# Side-chain replacements in a minibinder against FtsQ

The target is the cell division protein FtsQ from Fusobacterium.

Target sequence: MIPSQFLNLDIFKIKKINIGENSKILNEELSAVAEKIYDKSIWQIDMKKLKQELSKDIRLESVEISHDKVGELNFKVEEKELLYYAQIGERIYLMDKKGEVFGYFNERDKMSLPLLVSKDGKNVSSLVEVLSNLQEYSFYDSISQIYEVDRNRIDIILIDGTKIFTNTSVDKKKYKVAMALYFEIIKNKKIAYMDLRFQDFIIRYVEDDNGR

Starting binder sequence: MLRERLAEKLEEAKEEIKESGGDHNFKATARRPLETGDFYFEEIEVETDDGLRVVVFVWDEDDDEDEFFYRYR

A model of the two together, with the target as the first chain:
Amino acid sequence: MIPSQFLNLDIFKIKKINIGENSKILNEELSAVAEKIYDKSIWQIDMKKLKQELSKDIRLESVEISHDKVGELNFKVEEKELLYYAQIGERIYLMDKKGEVFGYFNERDKMSLPLLVSKDGKNVSSLVEVLSNLQEYSFYDSISQIYEVDRNRIDIILIDGTKIFTNTSVDKKKYKVAMALYFEIIKNKKIAYMDLRFQDFIIRYVEDDNGR
Amino acid sequence: MLRERLAEKLEEAKEEIKESGGDHNFKATARRPLETGDFYFEEIEVETDDGLRVVVFVWDEDDDEDEFFYRYR
């Protein structure tokens, strides 16, 4: 047990707290935490508890706290990356690549991202799995919405209105082939839907008044 | 021989179309192969009695062996 007079020596007090580059809102919150621990002895700070409290923030992917120099702390946090919007029930959330919700949609900050639609959130992992199989292809940038119709049918809605009927059994190779077929067809026709769930591709065109 | 293979493809497509677009009575016309990039398809256009048009693009996921479209070299 160290006597309290040694615990309060100025050499043990926190005089500098380094916060990395993060979003403005997160840095403001981390700065507020830093103000509460500034000038306190490192012996008065439960670093494990502090890390645990910071890690409760669902916006954060990871939190590390270190002090390599006497009197200095380093807060190293990683924010979750926004990849999807998710409508769960009547509310729209921010979602990462793992399908984890970490914030609320703000129309002011809207970006061009796929919208996952789910009534109760139970099928979100299936939707994320389908999207992950498409992420590396240019076709991904055309995705507007994705939602589950039933156990064997997930619908993808493209920006041009094309529907794609799929499921979790459709692999990356079939999406690559589907993309090649899609781009060839849209040179001359509008697609109502493409069904990828079978061995073959089933396509319905948008018909006009003269039945084409 | 080719007509028999087309008839088999049509029967397979009817089942897929039922799953995709519902029950229809079918009349089919085979179309020429479509080639795009490294991929080959046989296009089968299906028209129902009520004028609904659906197109089936037949594709062989694994064609590293002697597949139907690659028997002619």
């Amino acid at each position: 047990m160290i006597p309290s007079q040694f615990l309060n020596l100025d050499i043990f007090k926190i005089k500098k707290i380094n916060i990395g580059e993060n979003s403005k809102i997160l840095n403001e919150e981390l700065s507020a935490v830093a103000e509460k621990i500034y000038d306190k002895s490192i012996w008065q700070i439960d670093m494990k508890k502090l890390k645990q409290e910071l890690s409760k923030d669902i916006r954060l992917e990871s939190v590390e706290i270190s002090h390599d120099k006497v009197g200095e702390l380093n807060f190293k946090v990683e924010e979750k990356e926004l990849l999807y919007y998710a409508q769960i029930g009547e509310r729209i959330y921010l979602m990462d690549k793992k399908g984890e919700v970490f914030g609320y949609f703000n129309e002011r900050d809207k970006m061009s991202l796929p919208l996952l639609v789910s009534k109760d959130g139970k099928n979100v992992s299936s939707l994320v799995e389908v999207l992950s199989n498409l992420q590396e292809y240019s076709f991904y940038d055309s995705i507007s919405q994705i939602y589950e119709v039933d156990r064997n049918r997930i619908d993808i809605i493209l920006i041009d209105g094309t529907k794609i009927f799929t499921n979790t059994s459709v692999d990356k190779k079939k999406y690559k082939v589907a993309m090649a077929l899609y781009f060839e067809i849209i040179k001359n026709k509008k697609i109502a839907y493409m069904d990828l769930r079978f061995q073959d591709f089933i396509i319905r065109y948008v018909e006009d008044d003269n039945g084409r | 021989m080719l007509r028999e293979r087309l008839a088999e493809k049509l029967e397979e497509a009817k089942e897929e179309i039922k799953e995709s677009g519902g029950d229809h009575n079918f009349k089919a016309t085979a179309r020429r192969p479509l080639e795009t990039g490294d991929f080959y398809f046989e296009e089968i256009e299906v028209e129902t009695d009520d004028g609904l048009r659906v197109v089936v693009f037949v594709w062989d996921e694994d064609d590293d062996e002697d597949e139907f479209f690659y028997r002619y070299r």

All structures and binding outcomes described here are computational predictions, and none has been measured.

## 1. E16N and L52S

With E16N and L52S, binding is expected to stay level with the reference, the best design so far, which is initially the starting binder. In the binder's helix, N16 still rests against target F198 and I202 while removing a negative charge near target D200. On the third strand, the smaller S52 loses most of leucine's contact with target R204. Neither replacement is kept.

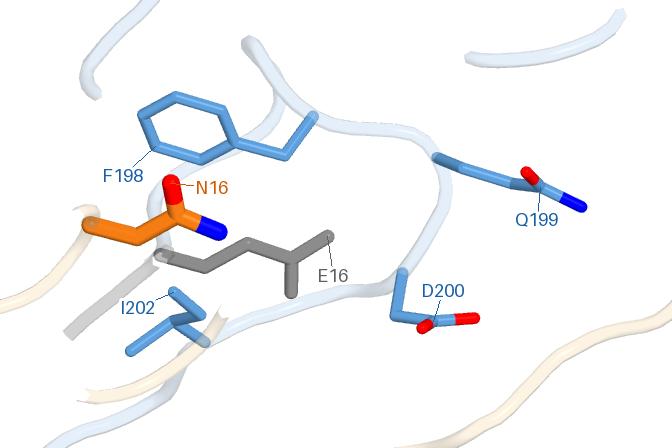
E16N beside target F198, Q199, D200 and I202, with the old side chain gray, the new one orange and target residues blue. In every panel, a dashed line is a polar contact in that particular model; only those that persist from model to model count as bonds in the text.

## 2. E16R, F39Y and W59F

For the E16R/F39Y/W59F variant, binding probably persists about unchanged. R16 removes a like-charge pairing with target D200 but only grazes target F198 and I202. On the second strand, Y39 keeps target V177 and A180 but loses K176, while the smaller loop residue F59 retains only target V177. Electrostatic relief may offset the lost packing, and the reference stands.

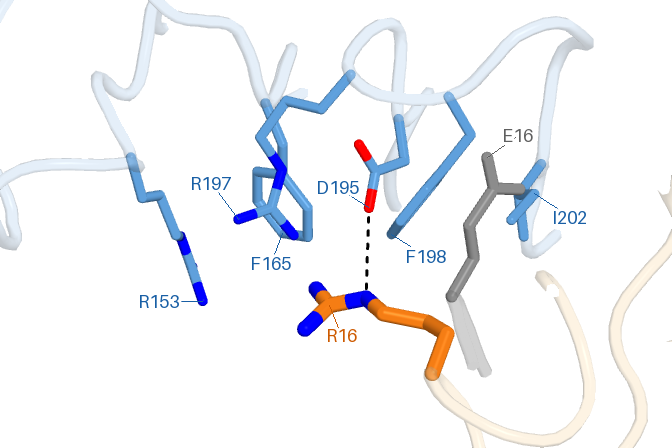
E16R near target F198 and I202, with the old binder laid onto the new pose.

## 3. F39Y and V54Y

F39Y and V54Y may render the binder more potent than the reference. Y39 lies on target V177 and A180, much as phenylalanine did. On the third strand, V54 hardly reached the target, whereas Y54 meets target Y205 and forms a backbone hydrogen bond with target I203.

The pose shifts, and since binder V55 made that bond before, the strand pairing seems to slip by one residue. Binder E43 and D50 also gain hydrogen bonds to target Y205 and R204. Both replacements enter the new reference, although their contributions cannot be separated.

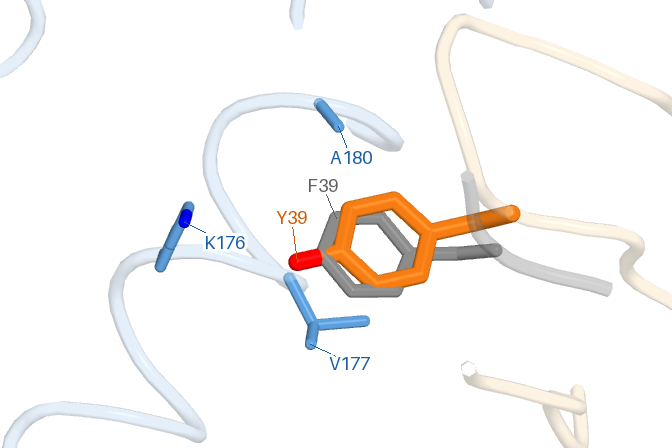
F39Y beside target K176, V177 and A180.

## 4. K9S and Y39I

The predicted binding of the K9S/Y39I variant underperforms the reference. No reliable pose emerges, so the new contacts are unknown. Serine cannot reproduce the salt bridge from the binder's helical K9 to target D200, and isoleucine lacks the ring that covered target V177 and A180. Either loss could matter, and both replacements are dropped.

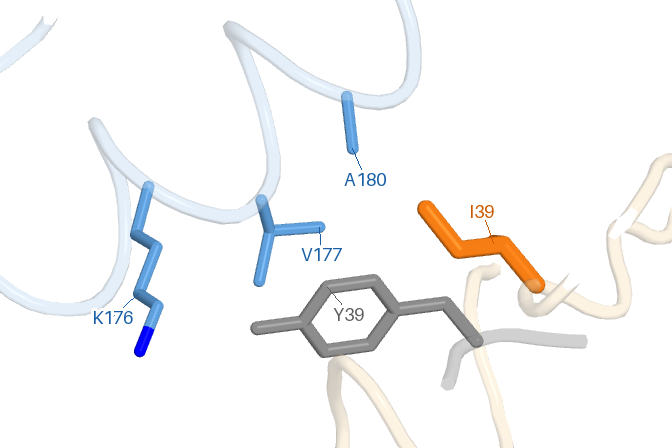
Y39I with target K176, V177 and A180.

## 5. E12R, S20H and T36A

Once E12R, S20H and T36A are introduced, binding is expected to increase greatly. In the helix, R12 turns a like-charge approach to target D200 into a salt bridge and also leans on target Q199. S20 touched only target F198, whereas H20 nestles among target F165, Y193, D195 and I202, hydrogen bonding to Y193 and D195. Histidine plausibly suits this mixed site because its ring is both flat and polar.

On the first strand, A36 keeps threonine's contacts with target A180 and E184 using less bulk. All three are carried forward, with the credit shared.

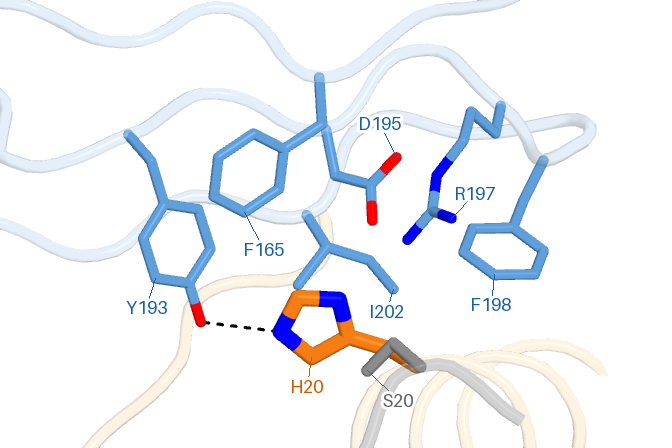
S20H among target F165, Y193, D195, R197, F198 and I202.

## 6. L52I

For the L52I variant, binding probably deteriorates. Binder L52 lies against target D209 in this reference, whereas I52 only brushes target R204 and D208, and binder H20 loses contact with target I202. Branching nearer the backbone may fit this strand position less well. Leucine stays.

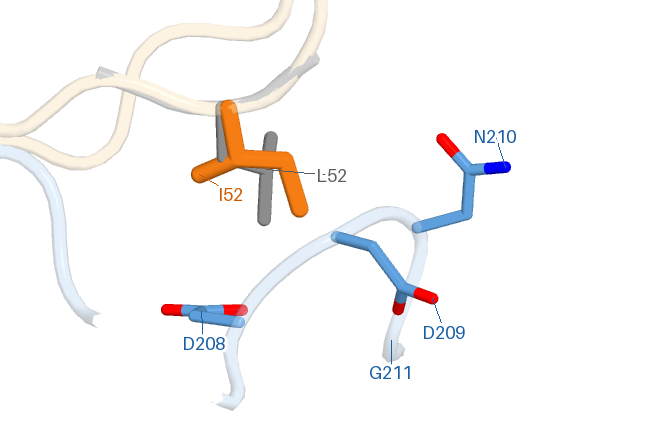
L52I near target D208, D209, N210 and G211.

## 7. A36N

A36N may render the binder far less potent. Alanine sits closely against A180 and E184 on the target's helix, but asparagine scarcely reaches either, and the pose shifts. The likely explanation is that this snug site accommodates a methyl group much better than a longer, polar amide. A36 is retained.

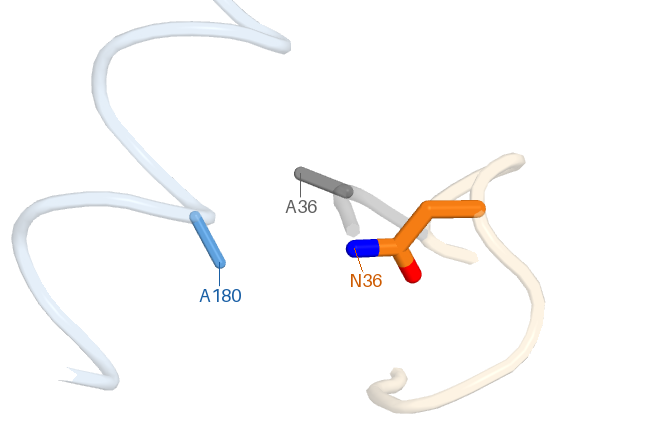
A36N beside target A180, with the old binder laid onto the new pose.

## 8. I17V

The modelled binding of the I17V variant parallels the reference. Shortening this helix residue by one carbon leaves only a glancing contact with target I202, against which isoleucine rested. That contact therefore seems to contribute little, and the reference is unchanged.

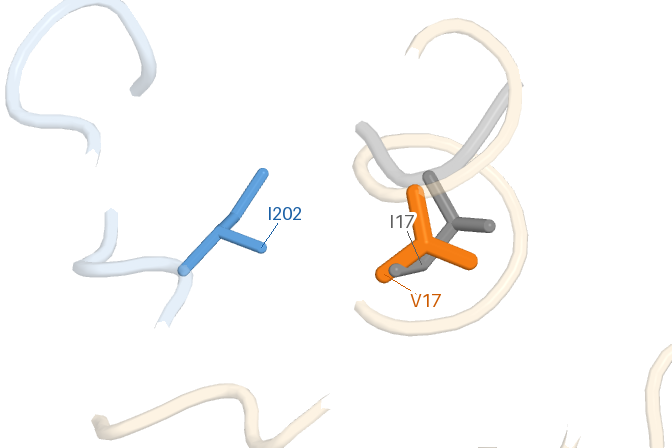
I17V beside target I202.

## 9. E19Q and F41I

With E19Q and F41I, binding is expected to fall far below the reference. In the helix, E19 had only a marginal contact with target F198, and Q19 has no persistent partner. On the second strand, F41 spans target V177 and L181, but I41 reaches only L181. Binder H20 also loses its hydrogen bond to target Y193. Poorer coverage of the hydrophobic helix face is a plausible cause, though the pair does not isolate it. Neither is kept.

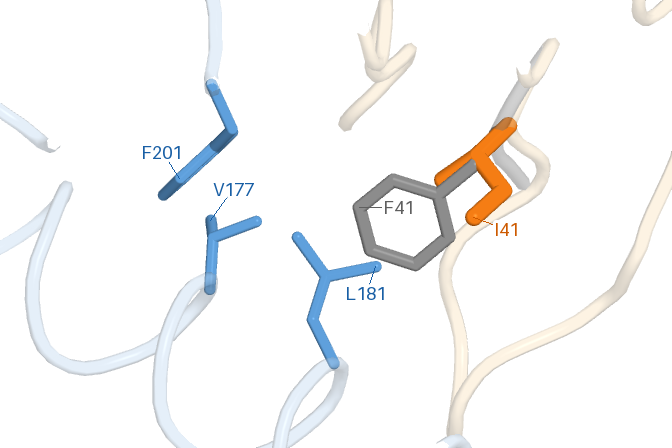
F41I with target V177, L181 and F201.

## 10. E16L and E35R

For the E16L/E35R variant, binding probably weakens. Despite its charge, binder E16 hydrogen bonds to the backbone of target Q199 and D200. Leucine preserves contact with target F198 and D200 but cannot make those bonds. Position 35, on the first strand, only skims target E184 with either side chain, so the charge reversal yields no salt bridge. The lost hydrogen bonds are the likelier cause, and both replacements are discarded.

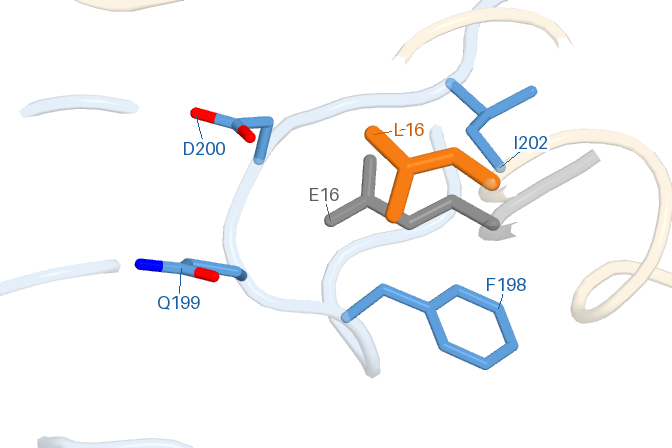
E16L beside target F198, Q199, D200 and I202.

## 11. R53F

R53F may render the binder more potent. On the third strand, R53 hydrogen bonded to target Y193 but also placed its positive charge against target R204. Phenylalanine gives up the bond and keeps the R204 contact without that charge, while binder Y54 gains packing against target I203. An aromatic ring can pair favorably with arginine, so relief of repulsion and better packing may both contribute. F53 joins the reference.

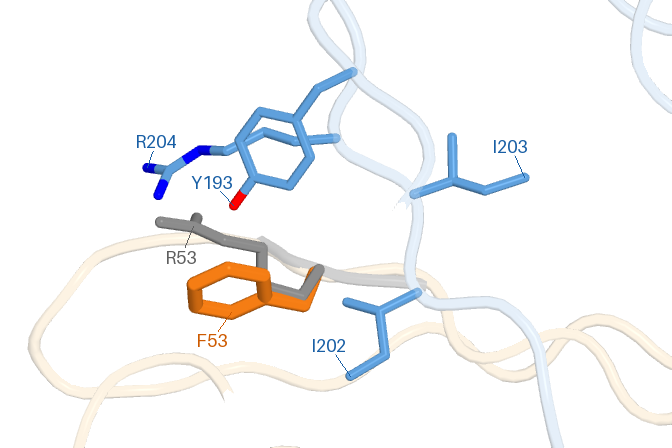
R53F with target Y193, I202, I203 and R204.

## 12. F57T

The predicted binding of the F57T variant matches the reference. On the third strand, a ring lying against target D200 gives way to a hydroxyl that hydrogen bonds to it. Binder E19 gains a salt bridge with target R197, while binder H20 loses packing with target D195 and F198. These exchanges appear to balance, and F57 remains.

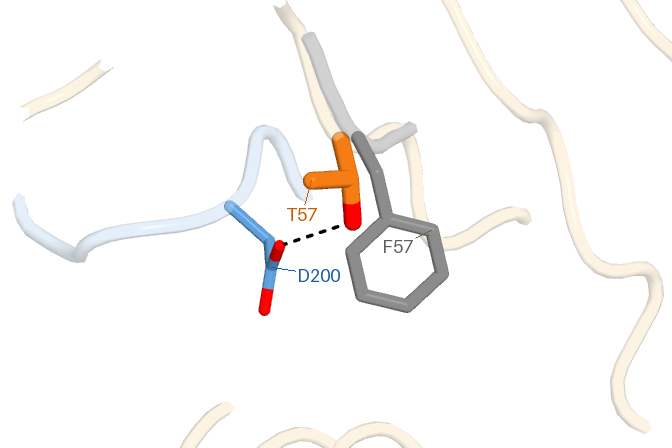
F57T beside target D200.

## 13. R12Y, E16V and V55H

Once R12Y, E16V and V55H are combined, binding is expected to decrease. Y12 replaces the salt bridge to target D200 with a hydrogen bond, and V16 touches target I202 but forfeits the bonds to the backbone of target Q199 and D200. H55 pairs with the backbone of target I203 and contacts Y205, as V55 did in the starting design, and also bonds to target G211. The pose shifts, apparently toward the original strand pairing. Any of these changes could be responsible, and none is kept.

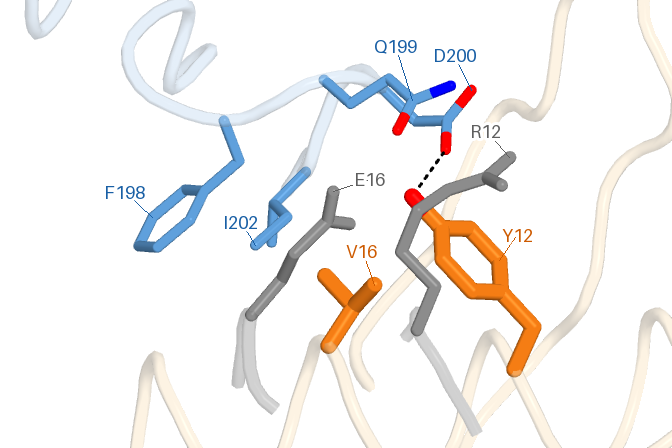
E16V and R12Y beside target F198, Q199, D200 and I202.

## 14. F41I

For F41I alone, binding probably declines. Isoleucine loses target V177 and makes only slight contact with target L181, which suggests that the ring's reach is needed to bridge them. The predicted loss is smaller than in variant 9, so E19Q may have added to that one. F41 stays.

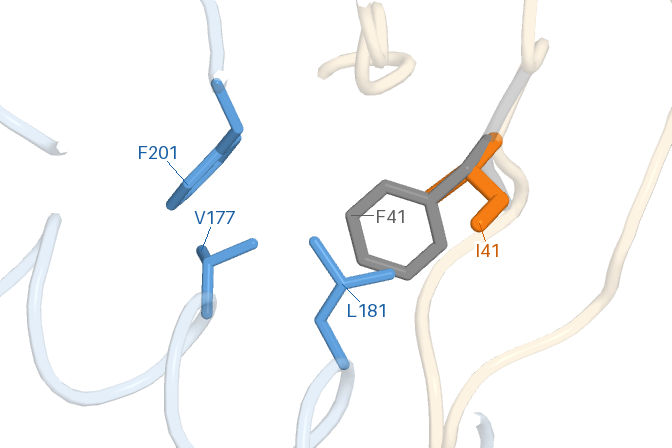
F41I on its own, with target V177, L181 and F201.

## 15. R12Y, R32Q and E43K

R12Y, R32Q and E43K may together render the binder less potent. Y12 loses the salt bridge to target D200 and only grazes target Q199, while binder E16 loses its bonds to the backbone of both. On the first strand, Q32 removes a positive charge near target K189 but finds no partner. On the second, K43 hydrogen bonds to target Y205 as glutamate did. As in variant 13, the predicted decline accompanies loss of R12, which implicates it without proof. The reference stands.

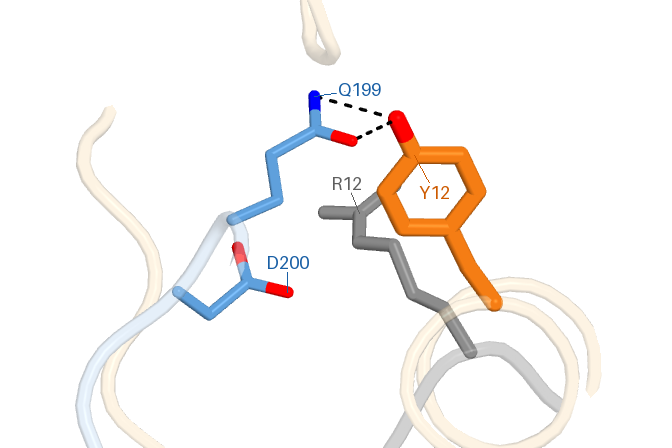
R12Y beside target Q199 and D200.

## 16. E16Q and V56F

The modelled binding of the E16Q/V56F variant is on a par with the reference. Q16 keeps the bonds to the backbone of target Q199 and D200, sheds the like charge and adds a hydrogen bond to D200. On the third strand, F56 retains valine's backbone pairing with target F201 and its contacts with L181 and I203, and also reaches I185. Lost packing between binder H20 and target D195 and F198 may cancel these gains. Neither replacement is adopted.

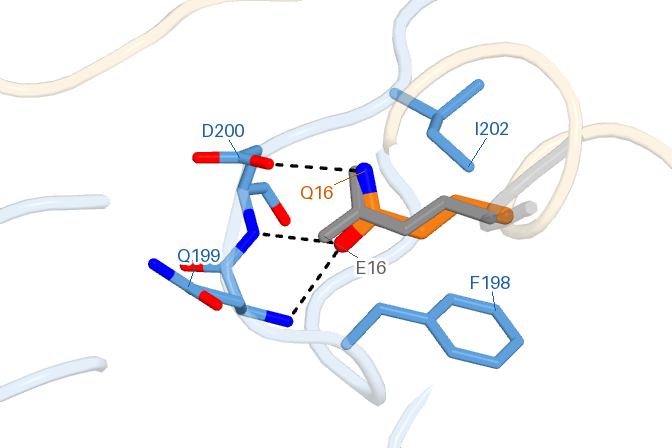
E16Q, from the variant with V56F, beside target F198, Q199, D200 and I202.

## 17. E16Q and L52P

With E16Q and L52P, binding is expected to decrease. Q16 makes much the same hydrogen bonds as in variant 16, which directs suspicion to position 52. There, leucine's faint contact with target R204 becomes a backbone hydrogen bond, so the contacts do not explain the decline. Proline may strain the third strand, and both replacements are dropped.

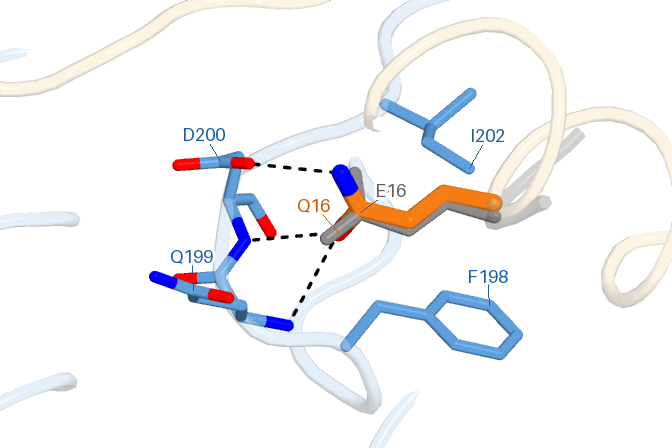
E16Q, from the variant with L52P, beside target F198, Q199, D200 and I202.

## What the predictions favor

The best design is variant 11, which carries E12R, S20H, T36A, F39Y, R53F and V54Y. It has a confidently modelled interface and is predicted to bind far better than the starting binder.

Final binder sequence: MLRERLAEKLERAKEEIKEHGGDHNFKATARRPLEAGDYYFEEIEVETDDGLFYVVFVWDEDDDEDEFFYRYR

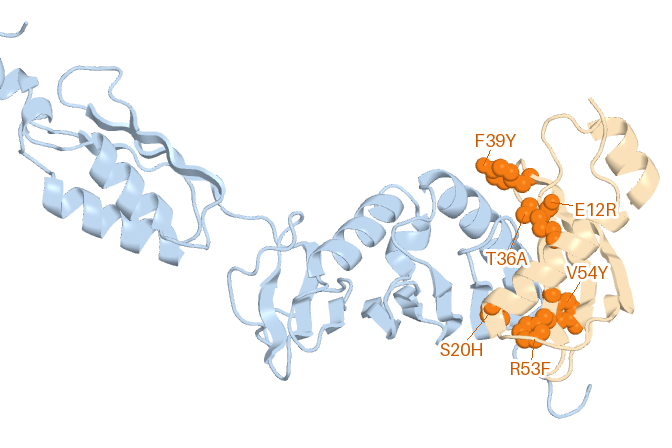
The final complex, with the target pale blue, the binder pale orange and side chains that differ from the start shown as orange spheres.

The predictions favor a binder strand that pairs with the target's own, joining binder Y54 to target I203 and binder V56 to target F201. Beside this pairing, a ring at binder position 53 suits target R204 better than another positive charge. The target helix bearing V177, A180 and L181 appears to prefer aromatic residues at binder positions 39 and 41 and a small one at 36.

Around target D200, the models favor arginine at binder position 12 and a polar hydrogen-bonding residue at 16, with histidine at 20 reaching target Y193 and D195. Support for positions 12, 16, 20, 39 and 54 comes only from combined replacements, whereas single ones suggest some latitude at 17 and 57. The clearest choices to avoid are asparagine at 36 and isoleucine at 41 or 52. Less certainly, the predictions also disfavor tyrosine at 12, aliphatic residues at 16 and proline at 52.